Interviewer: The target is an Actinomycetes colicin immunity domain-containing protein: MAGQLDSYVIVARALVESRMSAQEFETVFLSIFRGEGDMFSDAETRALHSLFLDVDSYCSNPDLRDTGDLDDDGLIESARKFLDAVHS
The starting antibody Fv, numbered sequentially along each chain: VH: QVQLVQSGAEVKKPGSSVKVSCKASGYTRRRYSVNWVRQAPGQGLEWMGWITFKLGYTYYNPKFKGRVTITADKSTSTAYMELSSLRSEDTAVYYCARSESGTYLDYWGQGTTVTVSS VL: DIVMTQSPDSLAVSLGERATINCRSSQSLIDIDGENRLEWYQQKPGQPPKLLIYKASNRYSGVPDRFSGSGSGTDFTLTISSLQAEDVAVYYCFHSYSFQKTFGGGTKVEIK

Backbone model:
Amino acid sequence: MAGQLDSYVIVARALVESRMSAQEFETVFLSIFRGEGDMFSDAETRALHSLFLDVDSYCSNPDLRDTGDLDDDGLIESARKFLDAVHS
Amino acid sequence: QVQLVQSGAEVKKPGSSVKVSCKASGYTRRRYSVNWVRQAPGQGLEWMGWITFKLGYTYYNPKFKGRVTITADKSTSTAYMELSSLRSEDTAVYYCARSESGTYLDYWGQGTTVTVSS
Amino acid sequence: DIVMTQSPDSLAVSLGERATINCRSSQSLIDIDGENRLEWYQQKPGQPPKLLIYKASNRYSGVPDRFSGSGSGTDFTLTISSLQAEDVAVYYCFHSYSFQKTFGGGTKVEIK
Repeated sequence: MAGQLDSYVIVARALVESRMSAQEFETVFLSIFRGEGDMFSDAETRALHSLFLDVDSYCSNPDLRDTGDLDDDGLIESARKFLDAVHS
Repeated sequence: QVQLVQSGAEVKKPGSSVKVSCKASGYTRRRYSVNWVRQAPGQGLEWMGWITFKLGYTYYNPKFKGRVTITADKSTSTAYMELSSLRSEDTAVYYCARSESGTYLDYWGQGTTVTVSS
Repeated sequence: DIVMTQSPDSLAVSLGERATINCRSSQSLIDIDGENRLEWYQQKPGQPPKLLIYKASNRYSGVPDRFSGSGSGTDFTLTISSLQAEDVAVYYCFHSYSFQKTFGGGTKVEIK
């Protein structure tokens, strides 16, 4: 695997493969996220931006979830889309 | 239903700073972003940066590198934009705009006129 | 950095006639979900901007049917099918594709 996205790919794969919960993924993603638009290709920046918006909209607690927020399954699907986008 | 109310007009001298507030009222989502957009007299819209309220993440237009700071106070539903080292070219109307989607800007404040004159 | 170029800079159109505004981005605005992250905003004199169109072609709530957006990738069009007096405004395209957002230069629409 190449590129500066390796950490994000590792974490996203762990989520999709059920080695990590959605809550753990949110925590880890935010701990490594730098918002580094200039450090990635345009395609990688697009994929990371989309994943960031979905992490921002994720809410693990159904009692606090607003309309349009993602649940665990929504975040898992977002990570899968991210992996597909960066491998194409 | 959602209203964004900005602080009042400011007159500033070159080299000083200005801090504009943007308070949301009415029903608001817990998750949203606030963008700052300015418009110099007779000119187009210029995007300055944004902050996500849940995560506190900020991103700034490189044009304003080092001069703009965007902050938020979750307890009061208020975002702030501070522009330092003001120049006459910073004379503009400053808007806050909220996005519930993280993409398009669906709610706008009334604008705050900032005049920088010697 | 994505550059947004609008044309024309200004446009004079007779009441009831069609107004067409073009926007070109320096790179594709198609996101990983297949949607175009391109918006259109209207700004009437003395007012803040107002959202008209999101995802290139979706009318925002309360926007009249005479406004439509089209295009994909790098080339986008805002069409006002039958210009009304209240449509005199400056129209801006805007991309929401990446962390940095950018407006086009604007197109002023006037009554001929």

Designer: All structures and binding outcomes here are computed, not measured.

Interviewer: One heavy-chain variant puts serine in place of Tyr27, leucine in place of Arg31, lysine in place of Thr52 and aspartate in place of Tyr57. Tyr27 has no steady contact. Arg31 touches target Ser57 and Asp69, Thr52 meets target Phe52, and Tyr57 rests against target Phe33, Gly35 and Phe52. Does this strengthen binding?

Designer: No, predicted binding gets far weaker, with no reliable pose. Losing a salt bridge and putting charges beside aromatic rings could both hurt, but no single mutation can be blamed.

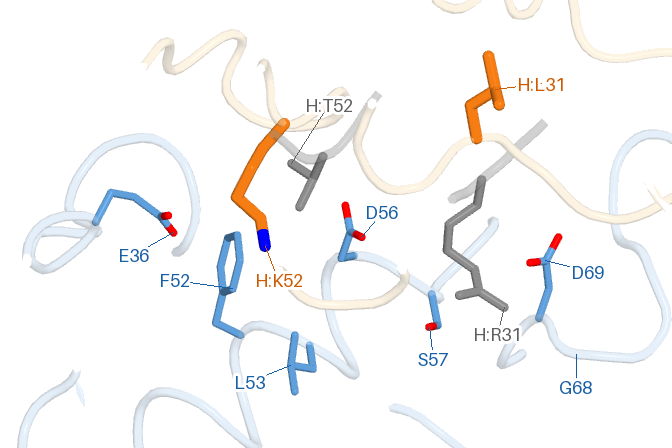
Heavy-chain leucine 31 and lysine 52 near target Phe52, Ser57 and Asp69, with old side chains gray, new ones orange and the target blue. Each close-up shows one of several predicted models, with close polar atoms joined by dashes; the description keeps to bonds found in a majority of the models.

Interviewer: Light-chain Tyr97 lies against target Arg46, its backbone hydrogen-bonding to His49. Is binding diminished with valine in its place?

Designer: No, it is predicted to be greatly enhanced, and this becomes the working design. Both contacts persist, while light-chain Asp33 gains a salt bridge to target Lys81 and light-chain Phe99 reaches target Leu48. A smaller side chain may let the loops settle better.

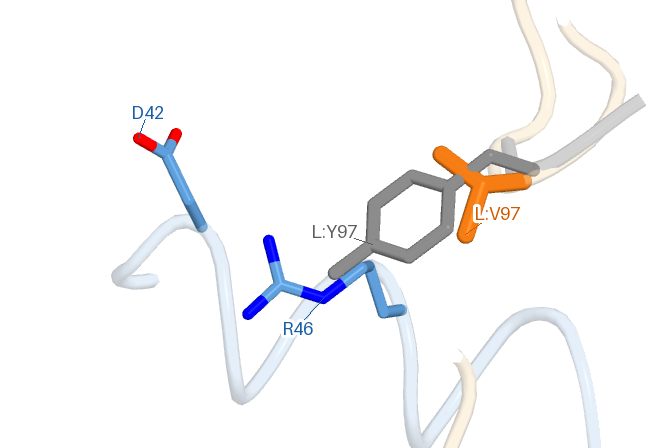
Valine in place of light-chain Tyr97, near target Asp42 and Arg46.

Interviewer: Heavy-chain Thr103 grazes target Leu53. Does arginine in its place raise, lower or preserve binding?

Designer: It preserves predicted binding. Arginine hydrogen-bonds to target Ser50 and leans on Leu53, but salt bridges to target Asp66 and Lys81 disappear, perhaps offsetting that. Threonine stays.

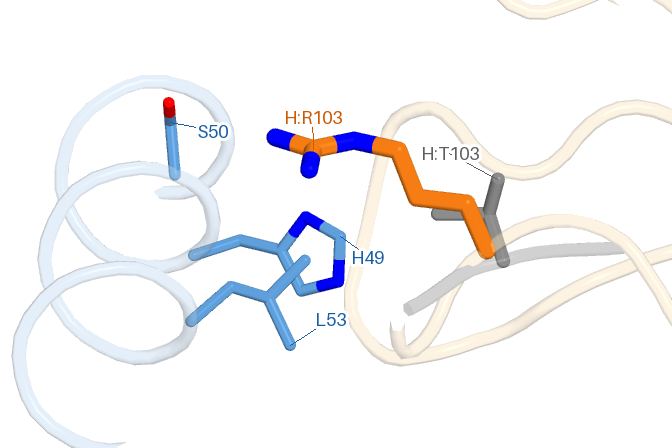
Arginine in place of heavy-chain Thr103, near target Ser50 and Leu53.

Interviewer: Heavy-chain Arg31 touches target Ser57 and pairs with Asp69. Should I expect proline in its place to leave binding intact?

Designer: Expect a change for the worse. Proline makes no lasting contact, and heavy-chain Arg30 loses target Leu64. Its rigid ring may distort CDR-H1.

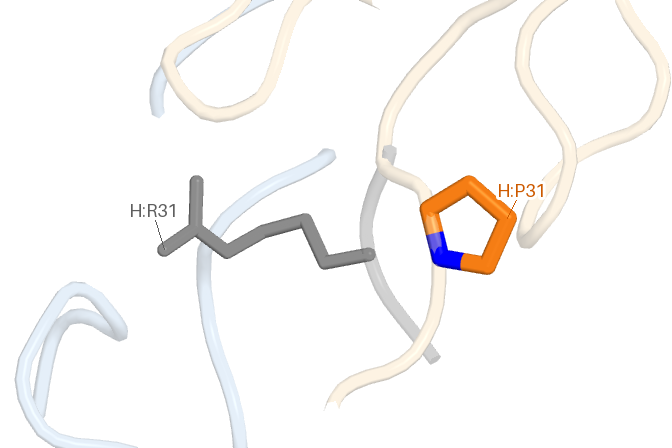
Proline in place of heavy-chain Arg31, the old binder overlaid on the new pose, with no target residue close enough to draw.

Interviewer: Heavy-chain Leu55 sits against target Leu30, Phe52 and Asp56. Weaker or stronger with isoleucine in its place?

Designer: Stronger, by prediction, so it joins the working design. The partners are unchanged, though heavy-chain Lys54 shifts its hydrogen bond from the backbone of target Asp56 to that of Val55. Branching nearer the backbone may suit this largely hydrophobic patch.

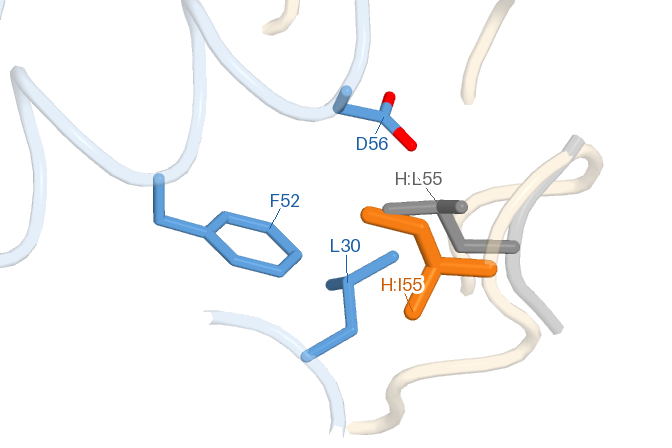
Isoleucine in place of heavy-chain Leu55, near target Leu30, Phe52 and Asp56.

Interviewer: The backbone of light-chain Ser98 hydrogen-bonds to target His49. Does aspartate in its place strengthen the hold?

Designer: No, predicted binding stays roughly where it was. A salt bridge to target Arg46 replaces that bond, while heavy-chain contacts with target Phe52 and Leu53 lapse, possibly cancelling any gain. Serine remains.

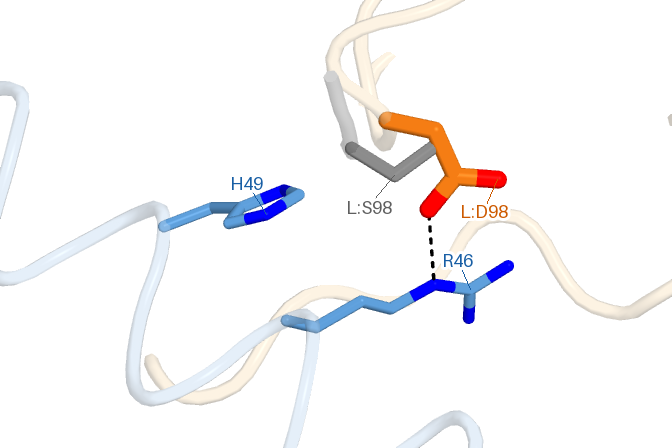
Aspartate in place of light-chain Ser98, near target Arg46 and His49.

Interviewer: Heavy-chain Tyr59 has no steady contact in the working design. Is binding diminished with histidine in its place?

Designer: No, it is computed to be undiminished. Histidine only brushes target Glu36, probably too lightly to matter, and is not adopted.

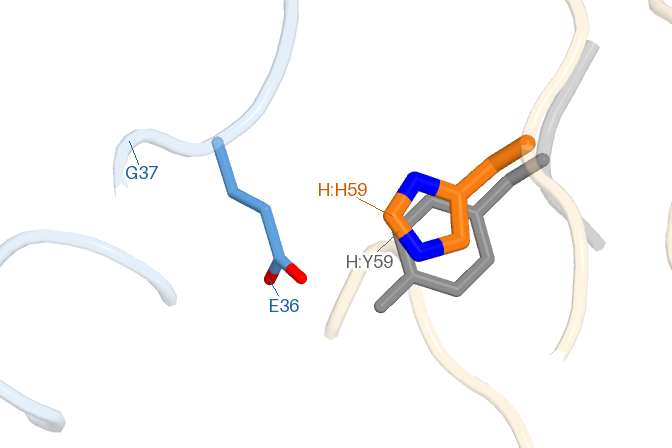
Histidine in place of heavy-chain Tyr59, near target Glu36 and Gly37.

Interviewer: Heavy-chain Arg31 now touches target Ser57, Cys59 and Leu64 and forms salt bridges with Asp66 and Asp69. Does serine in its place raise, lower or preserve binding?

Designer: The prediction is that it preserves it. Serine hydrogen-bonds to target Asp56, which may compensate. Arginine stays, but its charge looks dispensable, suggesting that proline's trouble is its backbone constraint.

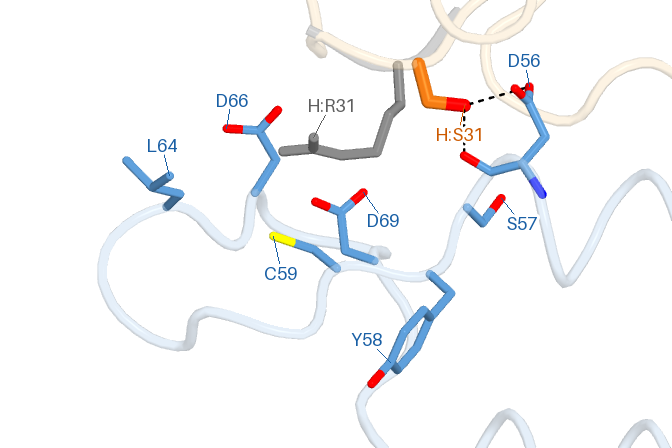
Serine in place of heavy-chain Arg31, near target Asp56, Asp66 and Asp69.

Interviewer: Should I expect asparagine in place of light-chain Ser98, whose backbone bonds to target His49, to change binding?

Designer: Expect it to leave binding intact. The same bond forms, presumably because it needs only the backbone. We keep serine.

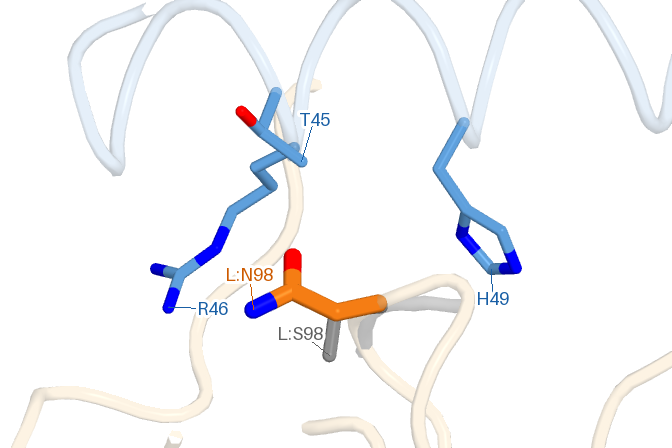
Asparagine in place of light-chain Ser98, near target Arg46 and His49.

Interviewer: Light-chain Val97 contacts target Arg46 and His49. Weaker or stronger with isoleucine in its place?

Designer: Neither, in the prediction. Both contacts remain, so there seems to be room for an extra carbon but no reward. Valine stays.

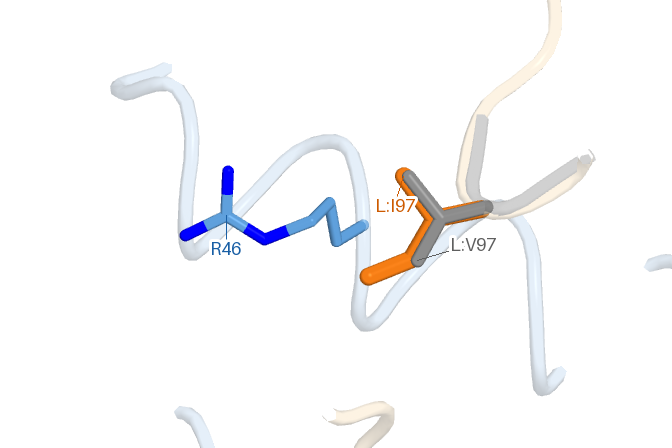
Isoleucine in place of light-chain Val97, beside target Arg46.

Interviewer: Heavy-chain Tyr57 rests on target Phe33, Gly35 and Phe52. Does leucine in its place strengthen binding?

Designer: No, modelled binding gets weaker. Leucine keeps both phenylalanines but trades Gly35 for target Arg34. A flat aromatic ring probably fits this surface better.

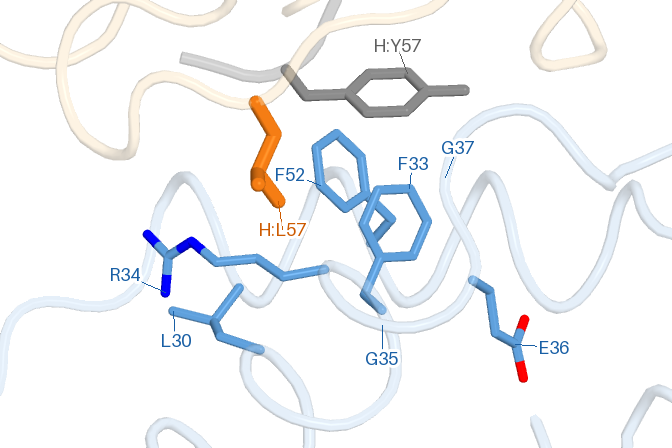
Leucine in place of heavy-chain Tyr57, near target Phe33, Arg34, Gly35 and Phe52.

Interviewer: Another variant has serine in place of heavy-chain Thr52, arginine in place of heavy-chain Thr103, proline in place of light-chain Ser96 and aspartate in place of light-chain Ser98. On the target, Thr52 touches Phe52 and Asp56, Thr103 grazes Leu53, Ser96 grazes His49, and Ser98 bonds to His49. Is binding diminished?

Designer: No, predicted binding is enhanced, and all four enter the working design. Ser52 hydrogen-bonds to target Asp56. Arg103 contacts target Ser50 and Leu53 and pairs with Asp54. Asp98 pairs with target Arg46 while keeping His49, which Pro96 only skims. Complementary charges may help, but the arginine and aspartate were each neutral alone, so credit belongs to the set.

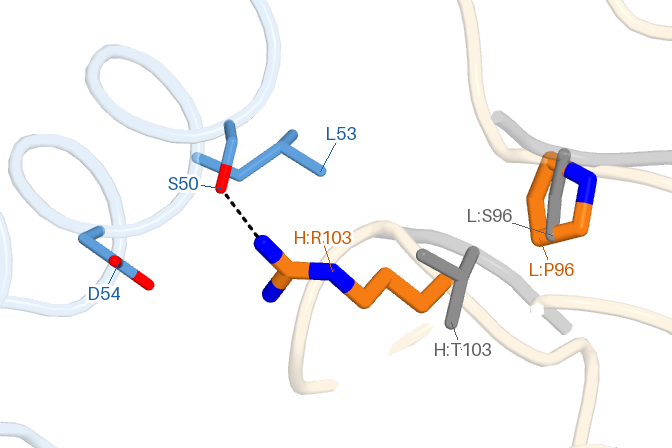
Arginine in place of heavy-chain Thr103 and proline in place of light-chain Ser96, with target Ser50, Leu53 and Asp54.

Interviewer: Light-chain Asp33 lies against target Lys81. Does glutamate in its place raise, lower or preserve binding?

Designer: It preserves it, as modelled. Glutamate forms a salt bridge with Lys81 but approaches the like charge of target Asp54, and heavy-chain Arg103 loses its contacts. These effects may balance. Aspartate stays.

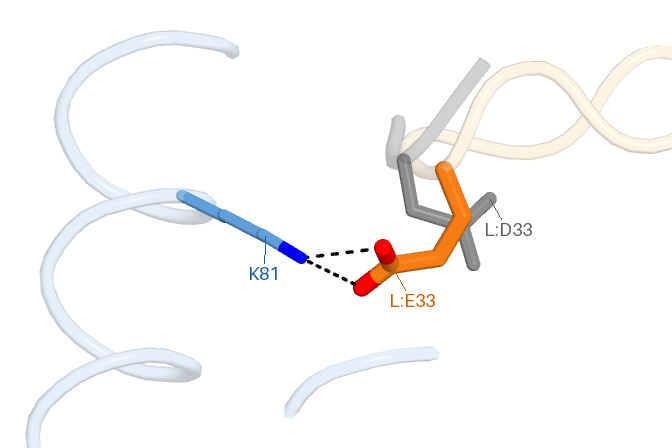
Glutamate in place of light-chain Asp33, beside target Lys81.

Interviewer: Light-chain Leu29 only brushes target Arg46. Should I expect tyrosine in its place to change binding?

Designer: Yes, for the worse, the prediction says. Tyrosine finds no steady partner, and heavy-chain Tyr59 loses its present contact with target Glu36. The bulkier ring may shift the pose indirectly.

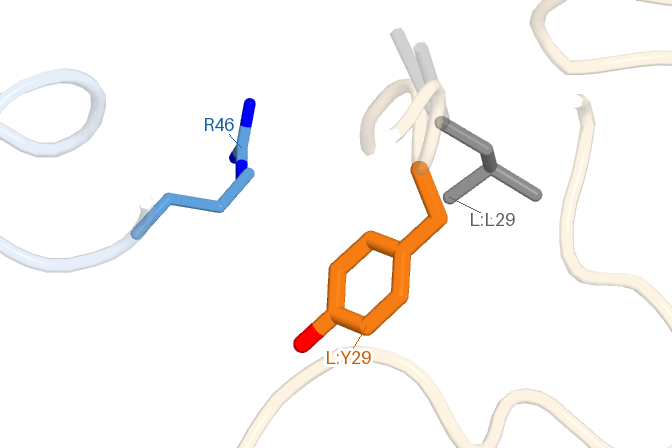
Tyrosine in place of light-chain Leu29, near target Arg46.

Interviewer: Weaker or stronger with arginine in place of light-chain Asp33, which touches target Lys81?

Designer: Weaker, computationally. Arginine pairs with target Asp54, and heavy-chain Arg103 loses its contacts. Glutamate causes that loss too without a penalty, so the likelier problem is giving up Lys81 and putting positive charge near it.

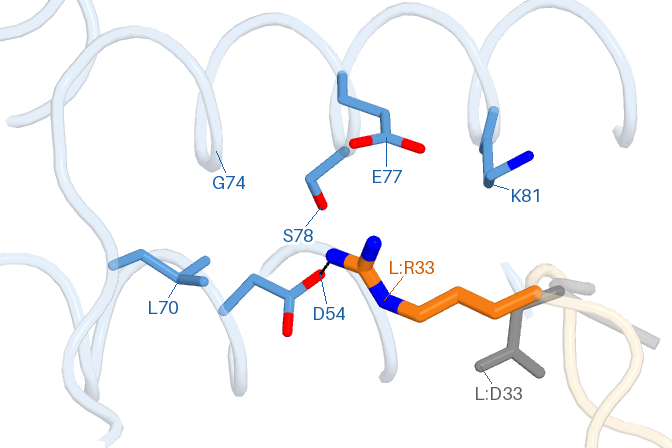
Arginine in place of light-chain Asp33, near target Asp54 and Lys81.

Interviewer: Heavy-chain Ile55 contacts target Leu30, Phe52 and Asp56. Does threonine in its place strengthen binding?

Designer: No, predicted binding barely moves. Threonine, similarly branched, keeps Leu30 and hydrogen-bonds to Asp56, perhaps making up for losing Phe52. Isoleucine stays.

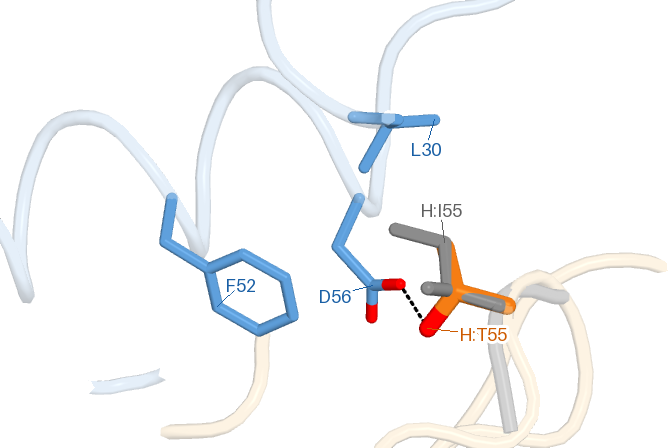
Threonine in place of heavy-chain Ile55, near target Leu30, Phe52 and Asp56.

Interviewer: Light-chain Ile30 hydrogen-bonds through its backbone to target Arg46. Is binding diminished with valine in its place?

Designer: No, it is predicted to be undiminished. The bond survives, probably indifferent to the shorter side chain. Valine is not adopted.

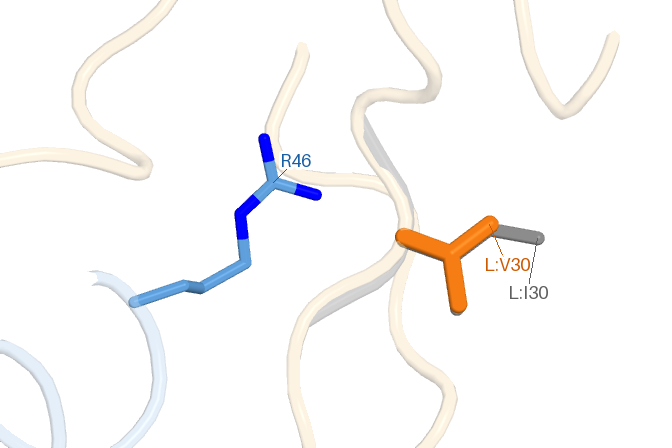
Valine in place of light-chain Ile30, beside target Arg46.

Interviewer: Which design comes out best?

Designer: The one with heavy-chain Ser52, Ile55 and Arg103 and light-chain Pro96, Val97 and Asp98, predicted to bind far better than the start: VH: QVQLVQSGAEVKKPGSSVKVSCKASGYTRRRYSVNWVRQAPGQGLEWMGWISFKIGYTYYNPKFKGRVTITADKSTSTAYMELSSLRSEDTAVYYCARSESGRYLDYWGQGTTVTVSS VL: DIVMTQSPDSLAVSLGERATINCRSSQSLIDIDGENRLEWYQQKPGQPPKLLIYKASNRYSGVPDRFSGSGSGTDFTLTISSLQAEDVAVYYCFHPVDFQKTFGGGTKVEIK

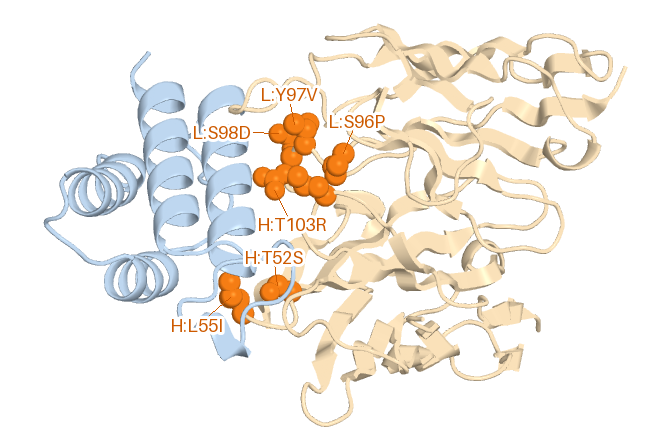
The final complex, target pale blue and binder pale orange, with changed side chains as orange spheres.

Interviewer: What does this target want from a binder?

Designer: The predictions favor covering the target's Leu30, Phe33 and Phe52 patch with an aromatic ring at heavy-chain 57 and a beta-branched residue at heavy-chain 55. Light-chain 97, against target Arg46, favors valine or isoleucine over tyrosine, the largest gain seen.

Around these, the favored design matches charges: heavy-chain Arg29, Arg31, Lys54 and Arg103 meet the target's acidic residues, and light-chain Asp98 meets target Arg46, though an extra salt bridge alone guarantees nothing. Light-chain 30, 97 and 98 hold target Arg46 and His49 through backbone bonds and tolerate modest substitutions.

The predictions argue against proline at heavy-chain 31, leucine at heavy-chain 57, tyrosine at light-chain 29 and arginine at light-chain 33, where an acidic side chain is preferred.